Designing a minibinder for a head-tail adaptor protein

The target is a head-tail adaptor protein from Alphaproteobacteria: MNAFAAGINAIFADPNMARAALHRAGGAGDGAPVRVIFRAPDRIANWNEGRFVTDTIFIDVRVSDVAVLSTGDTFEIDGDLFEVRSDPVRDRERLCWAAEVREL

The starting binder is: SIKKLKEKIASYKKFDLLLKDAFNEAKKNLDSKEDPEFNLRVMKYALDLMQISFKKLKKAHKKGLISDKEFKKYEKIVKEIAKNVKIAEKKLN

All structures and binding effects described here are computed, not measured.

The first candidate changes the binder's K to E at position 8, A to R at 22 and K to L at 55. These mutations appear unfavorable to predicted binding. The original residues touch the target's N16, F4 and D42, respectively. The variant has no reliable placement, so the cause is unclear.

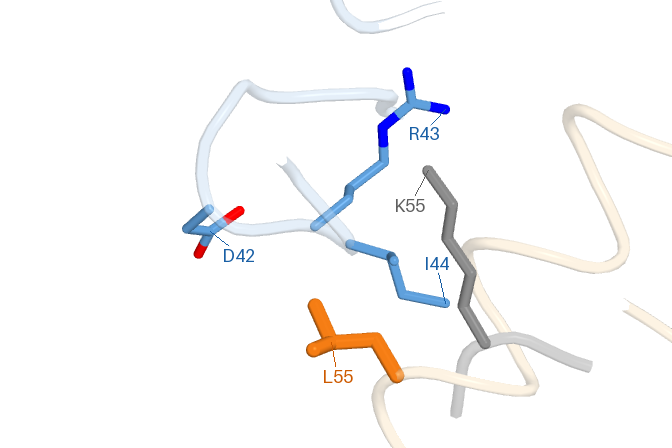
K to L at 55 near target D42, R43 and I44, with the old side chain gray, the new orange and target residues blue. Throughout, dashed lines are the polar contacts of just the one model drawn; the text goes by what most predictions agree on, which may be fewer bonds.

Next come S to N at position 11, Y to F at 12 and A to F at 60. The predicted verdict is an impaired binder. The model cannot place it with confidence. Replacing S11 may disturb its hydrogen bonds to target D14 and N16.

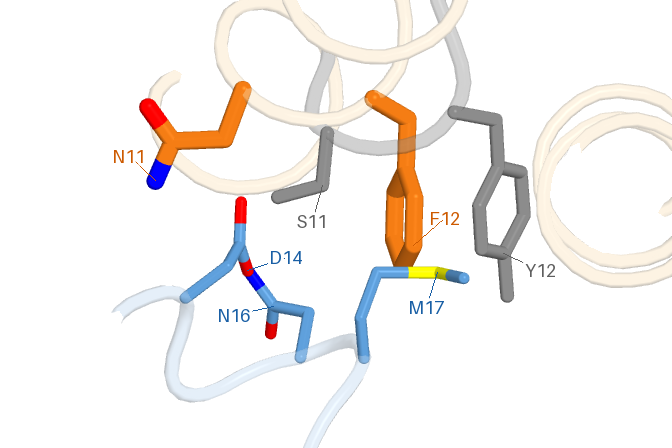
S to N at 11 and Y to F at 12, near target D14, N16 and M17.

With L to F at position 30, F to K at 38 and I to M at 52, the candidate is predicted to bind about as strongly as the start. Position 30 has no steady contact either way. K38 gives up target E93, while M52 keeps R39 and adds I37, perhaps an even trade.

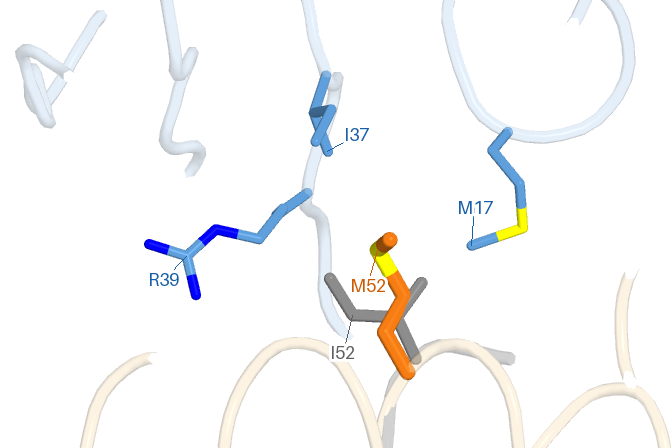
I to M at 52, near target M17, I37 and R39.

On its own, I to F at position 52 appears favorable to predicted binding. Isoleucine rests against target R39, whereas the broader ring also reaches M17 and I37, probably covering more greasy surface. Binder R41 also gains a salt bridge to target D91. This becomes the working design.

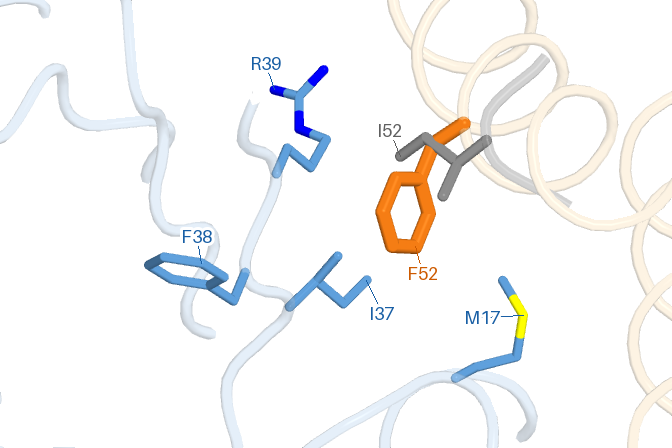
I to F at 52, near target M17, I37, F38 and R39.

Now take D to E at position 21, F to K at 38 and F to M at 52. The computed verdict is a weaker binder. Positions 21 and 38 only graze the target to begin with, so suspicion falls on M52, which loses target M17.

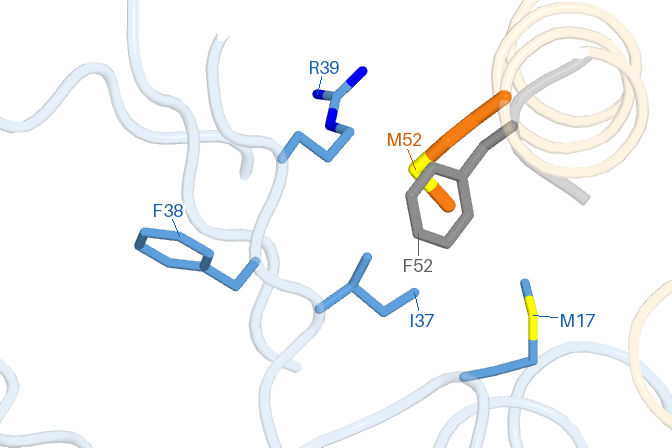
F to M at 52, near target M17, I37, F38 and R39.

A candidate with L to S at position 18, L to Q at 49 and K to R at 59 is expected to bind far less strongly, and finds no convincing pose. Both leucines lightly touch nonpolar target residues (A10 for L18, I8 and I37 for L49), which may suit polar replacements poorly.

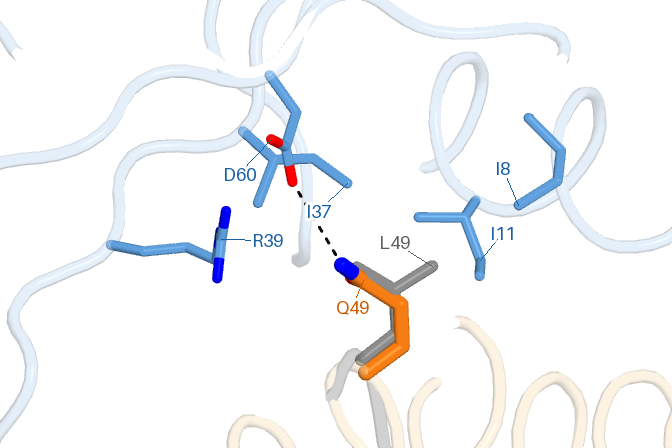
L to Q at 49, near target I8, I11, I37, R39 and D60.

Together, F to N at position 15, F to K at 38 and R to Y at 41 seem to favor binding in the model. N15 covers less surface but keeps target I11 and hydrogen-bonds to D14. K38 meets target E93. Y41 trades the D91 salt bridge for contact with F4 and R94 and a hydrogen bond to the C96 backbone. The credit cannot be divided, and all three enter the working design.

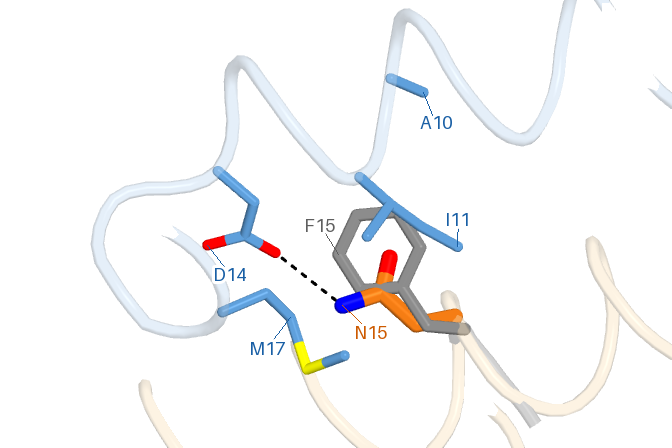
F to N at 15, near target A10, I11, D14 and M17.

For Y to R at position 41, V to E at 42 and F to M at 52, the predicted verdict is a roughly equivalent binder. M52 retains only target I37, and E42 touches F4 as valine did. R41 gives up the tyrosine's contacts but forms salt bridges with target D91 and E93, which may offset the losses. The working design stays.

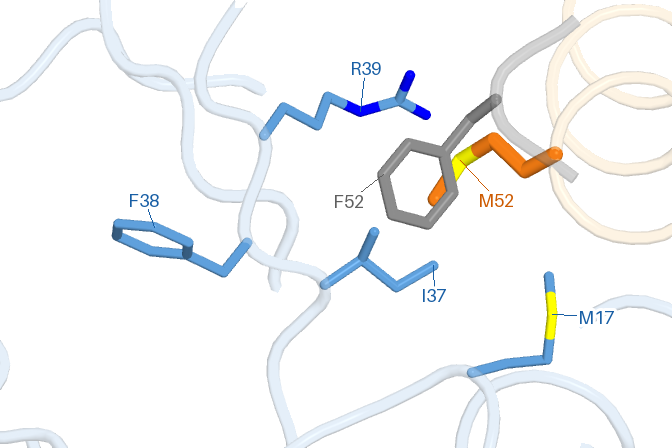
F to M at 52, near target M17, I37, F38 and R39.

With Y to L at position 12, A to L at 22 and V to E at 42, binding is predicted to be stronger. L12 loosens its hold on target N16 and M17, and E42 stays against F4. L22 extends from F4 to G7, where the missing side chain plausibly leaves room for leucine. Binder L18 gains target I11, and Y41 now hydrogen-bonds to the L95 backbone. The whole set joins the working design.

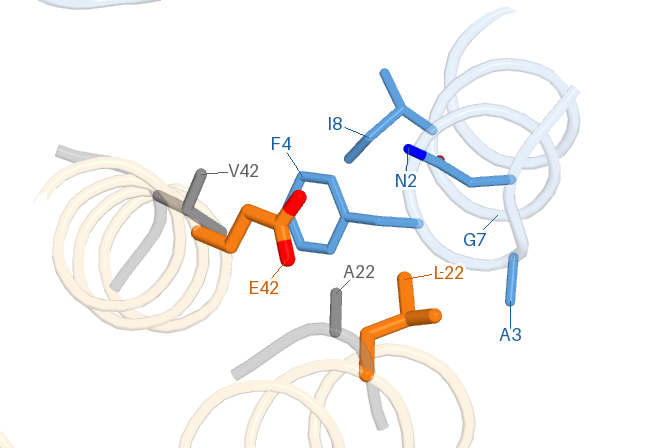
A to L at 22 and V to E at 42, near target A3, F4, G7 and I8.

Alone, L to M at position 49 looks unfavorable to predicted binding. Leucine brushes target I8, I11, M17, I37, R39 and D60, while methionine settles against I37 only. Leucine's compact, branched shape may fit this junction better.

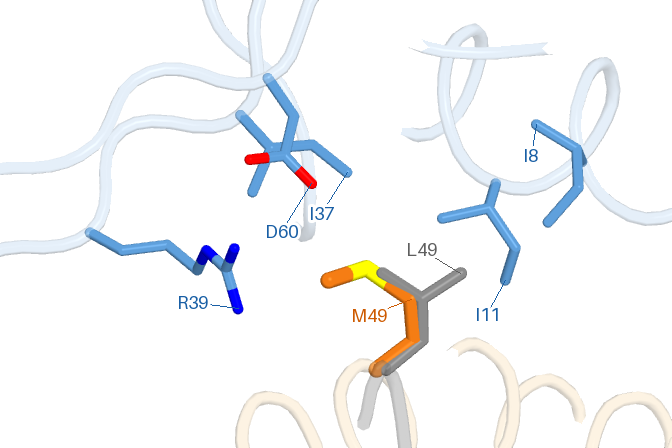
L to M at 49, near target I8, I11, I37, R39 and D60.

The next candidate has L to G at position 19, L to A at 22 and D to L at 35. The computed verdict is a badly impaired binder, with no trustworthy pose. Shrinking the leucines probably uncovers target I11, F4 and G7, and glycine tends to destabilize helices.

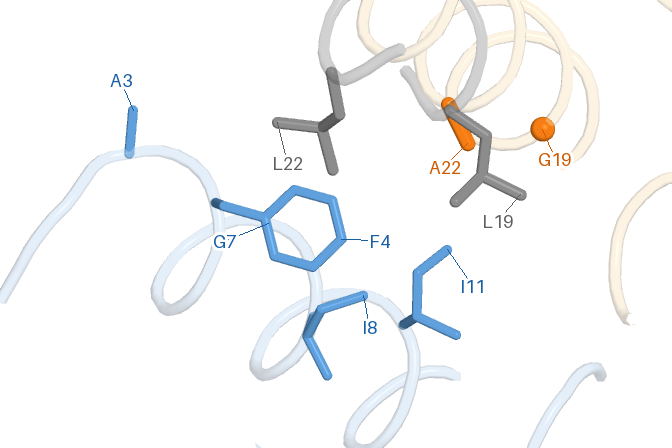
L to G at 19 and L to A at 22, overlaid on the earlier pose near target F4, G7 and I11.

With Y to F at position 41, E to Q at 42 and F to M at 52, predicted binding is far weaker. Lacking the hydroxyl, F41 loses the hydrogen bond to target L95 and shifts to D91. M52 lets go of target M17 and R39. A new hydrogen bond from Q42 to target E93 apparently cannot compensate.

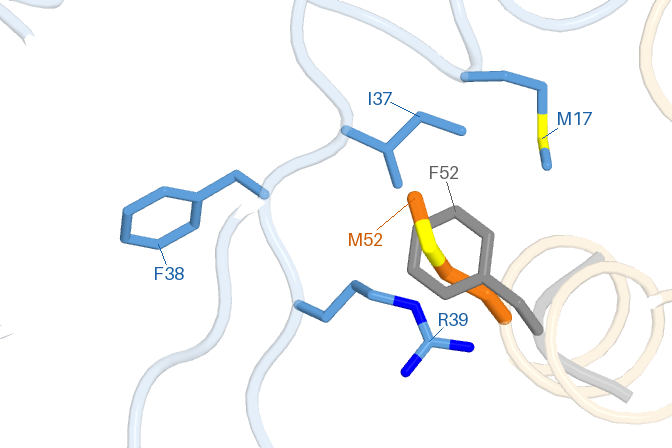
F to M at 52, near target M17, I37, F38 and R39.

Combining K to Y at position 8, Y to W at 41 and L to D at 49 appears highly unfavorable to modelled binding. No dependable pose emerges, but D49 would put a negative charge among greasy residues and near target D60, and tryptophan lacks Y41's hydroxyl.

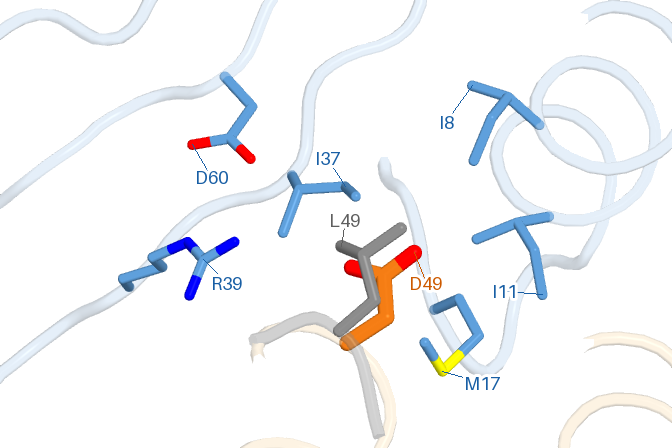
L to D at 49, overlaid on the earlier pose near target I8, I11, I37 and D60.

For L to I at position 22, L to F at 49 and F to M at 52, the prediction is a much poorer binder. I22 keeps leucine's contacts, and F49 presses against target I8, I11 and I37. But M52 holds only I37, and Y41 loses its backbone hydrogen bond, suggesting a disturbed fit along the binder's second helix.

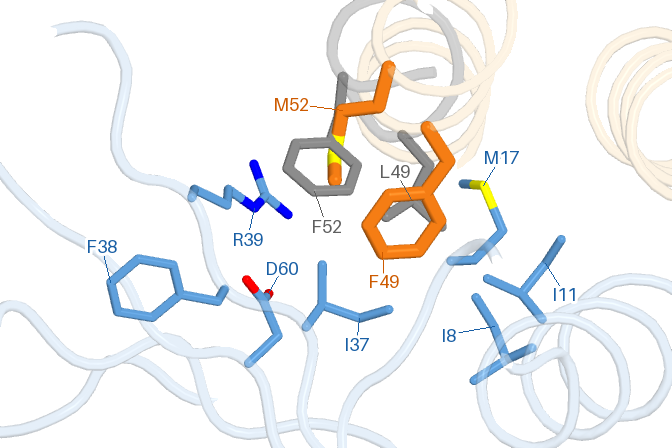
L to F at 49 and F to M at 52, near target I8, I11, M17, I37 and R39.

A candidate carrying L to F at position 18, E to D at 42 and F to R at 52 is expected to bind much more weakly. The pose shifts. F18 touches more of the target's helix, but D42 leaves F4 to pair with R94, close to the like charges of D91 and E93. R52 swaps nonpolar packing for backbone hydrogen bonds, and binder S11 loses its bonds to target D14 and N16.

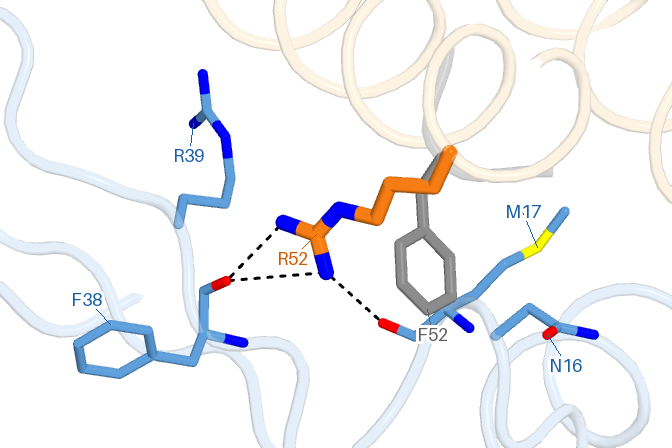
F to R at 52, with the old binder overlaid on the new pose, near target M17, F38 and R39.

Changing S to R at position 11, Y to H at 45 and L to F at 49 seems very unfavorable to predicted binding. R11 only skims target D14 and N16. H45 keeps C96 but loses F4, I8 and the hydrogen bond to D60. These losses likely outweigh F49's closer contact with target I8, F12 and I37.

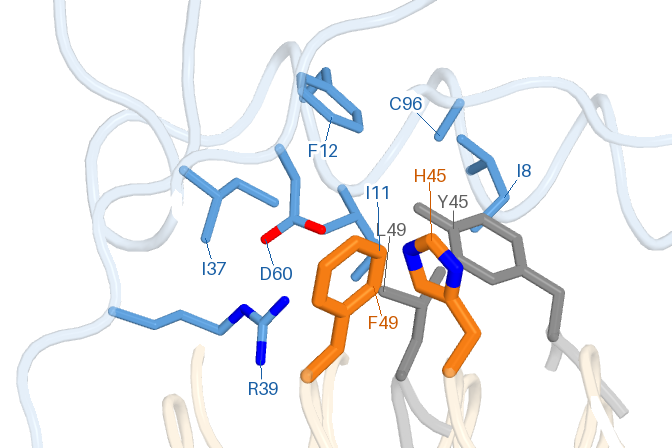
Y to H at 45 and L to F at 49, near target I8, F12, I37, D60 and C96.

For L to Y at position 19 alone, the computed verdict is a severely impaired binder. Tyrosine keeps target I11 and adds M17, yet binder N15 loses I11 and the distant Y41 loses its backbone hydrogen bond. The larger ring may nudge the whole binder out of its fit.

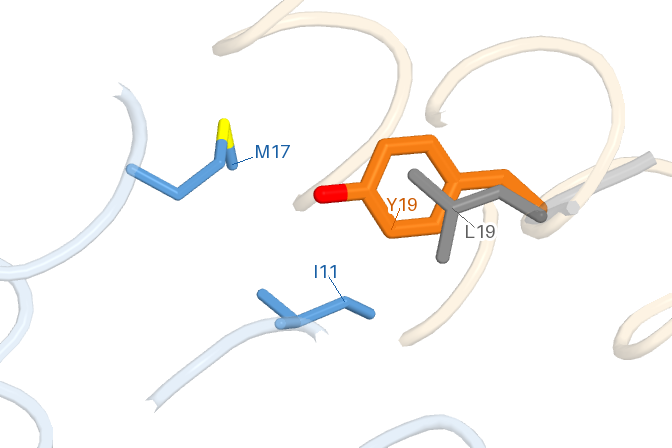
L to Y at 19, near target I11 and M17.

With L to A at position 19, D to W at 35 and Y to E at 45, the candidate is predicted to bind far less strongly, and its placement is uncertain. Alanine probably falls short of target I11, while E45 would replace a ring lying against F4, I8 and C96 with a charge liable to repel D60.

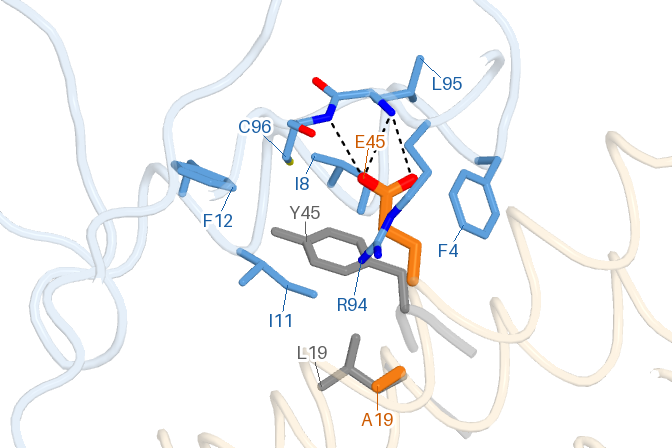
L to A at 19 and Y to E at 45, near target F4, I8, I11 and C96.

The best design overall is the working design with L12, N15, L22, K38, Y41, E42 and F52. It is predicted to bind far better than the start, with a confidently modelled interface.

Its sequence is: SIKKLKEKIASLKKNDLLLKDLFNEAKKNLDSKEDPEKNLYEMKYALDLMQFSFKKLKKAHKKGLISDKEFKKYEKIVKEIAKNVKIAEKKLN

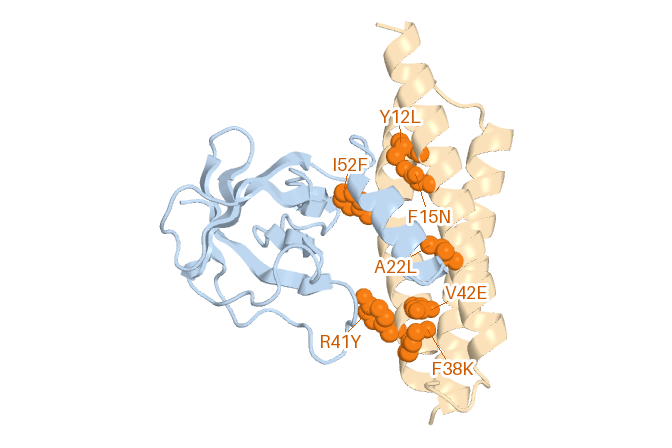
The final complex, with the target pale blue, the binder pale orange and side chains changed from the start as orange spheres.

For this target, the predictions favor well-fitted nonpolar side chains over the helix bearing F4, G7, I8 and I11 and the neighboring M17 and I37. Single mutations give the clearest evidence: phenylalanine over isoleucine at binder position 52, leucine over tyrosine at 19 and leucine over methionine at 49. Leucines at 18 and 22 complete this surface.

Mixed mutations suggest, less firmly, keeping the hydrogen bonds of binder S11 and N15 to target D14, of Y45 to D60 and of Y41 to the L95 backbone, though arginine at 41 is tolerated in one combination. Binder D48 and K59 supply salt bridges to target R39 and D42. The predictions argue against shrinking or enlarging L19, putting polar or bulky residues at 49, and giving up the ring at 52 or the tyrosine at 45.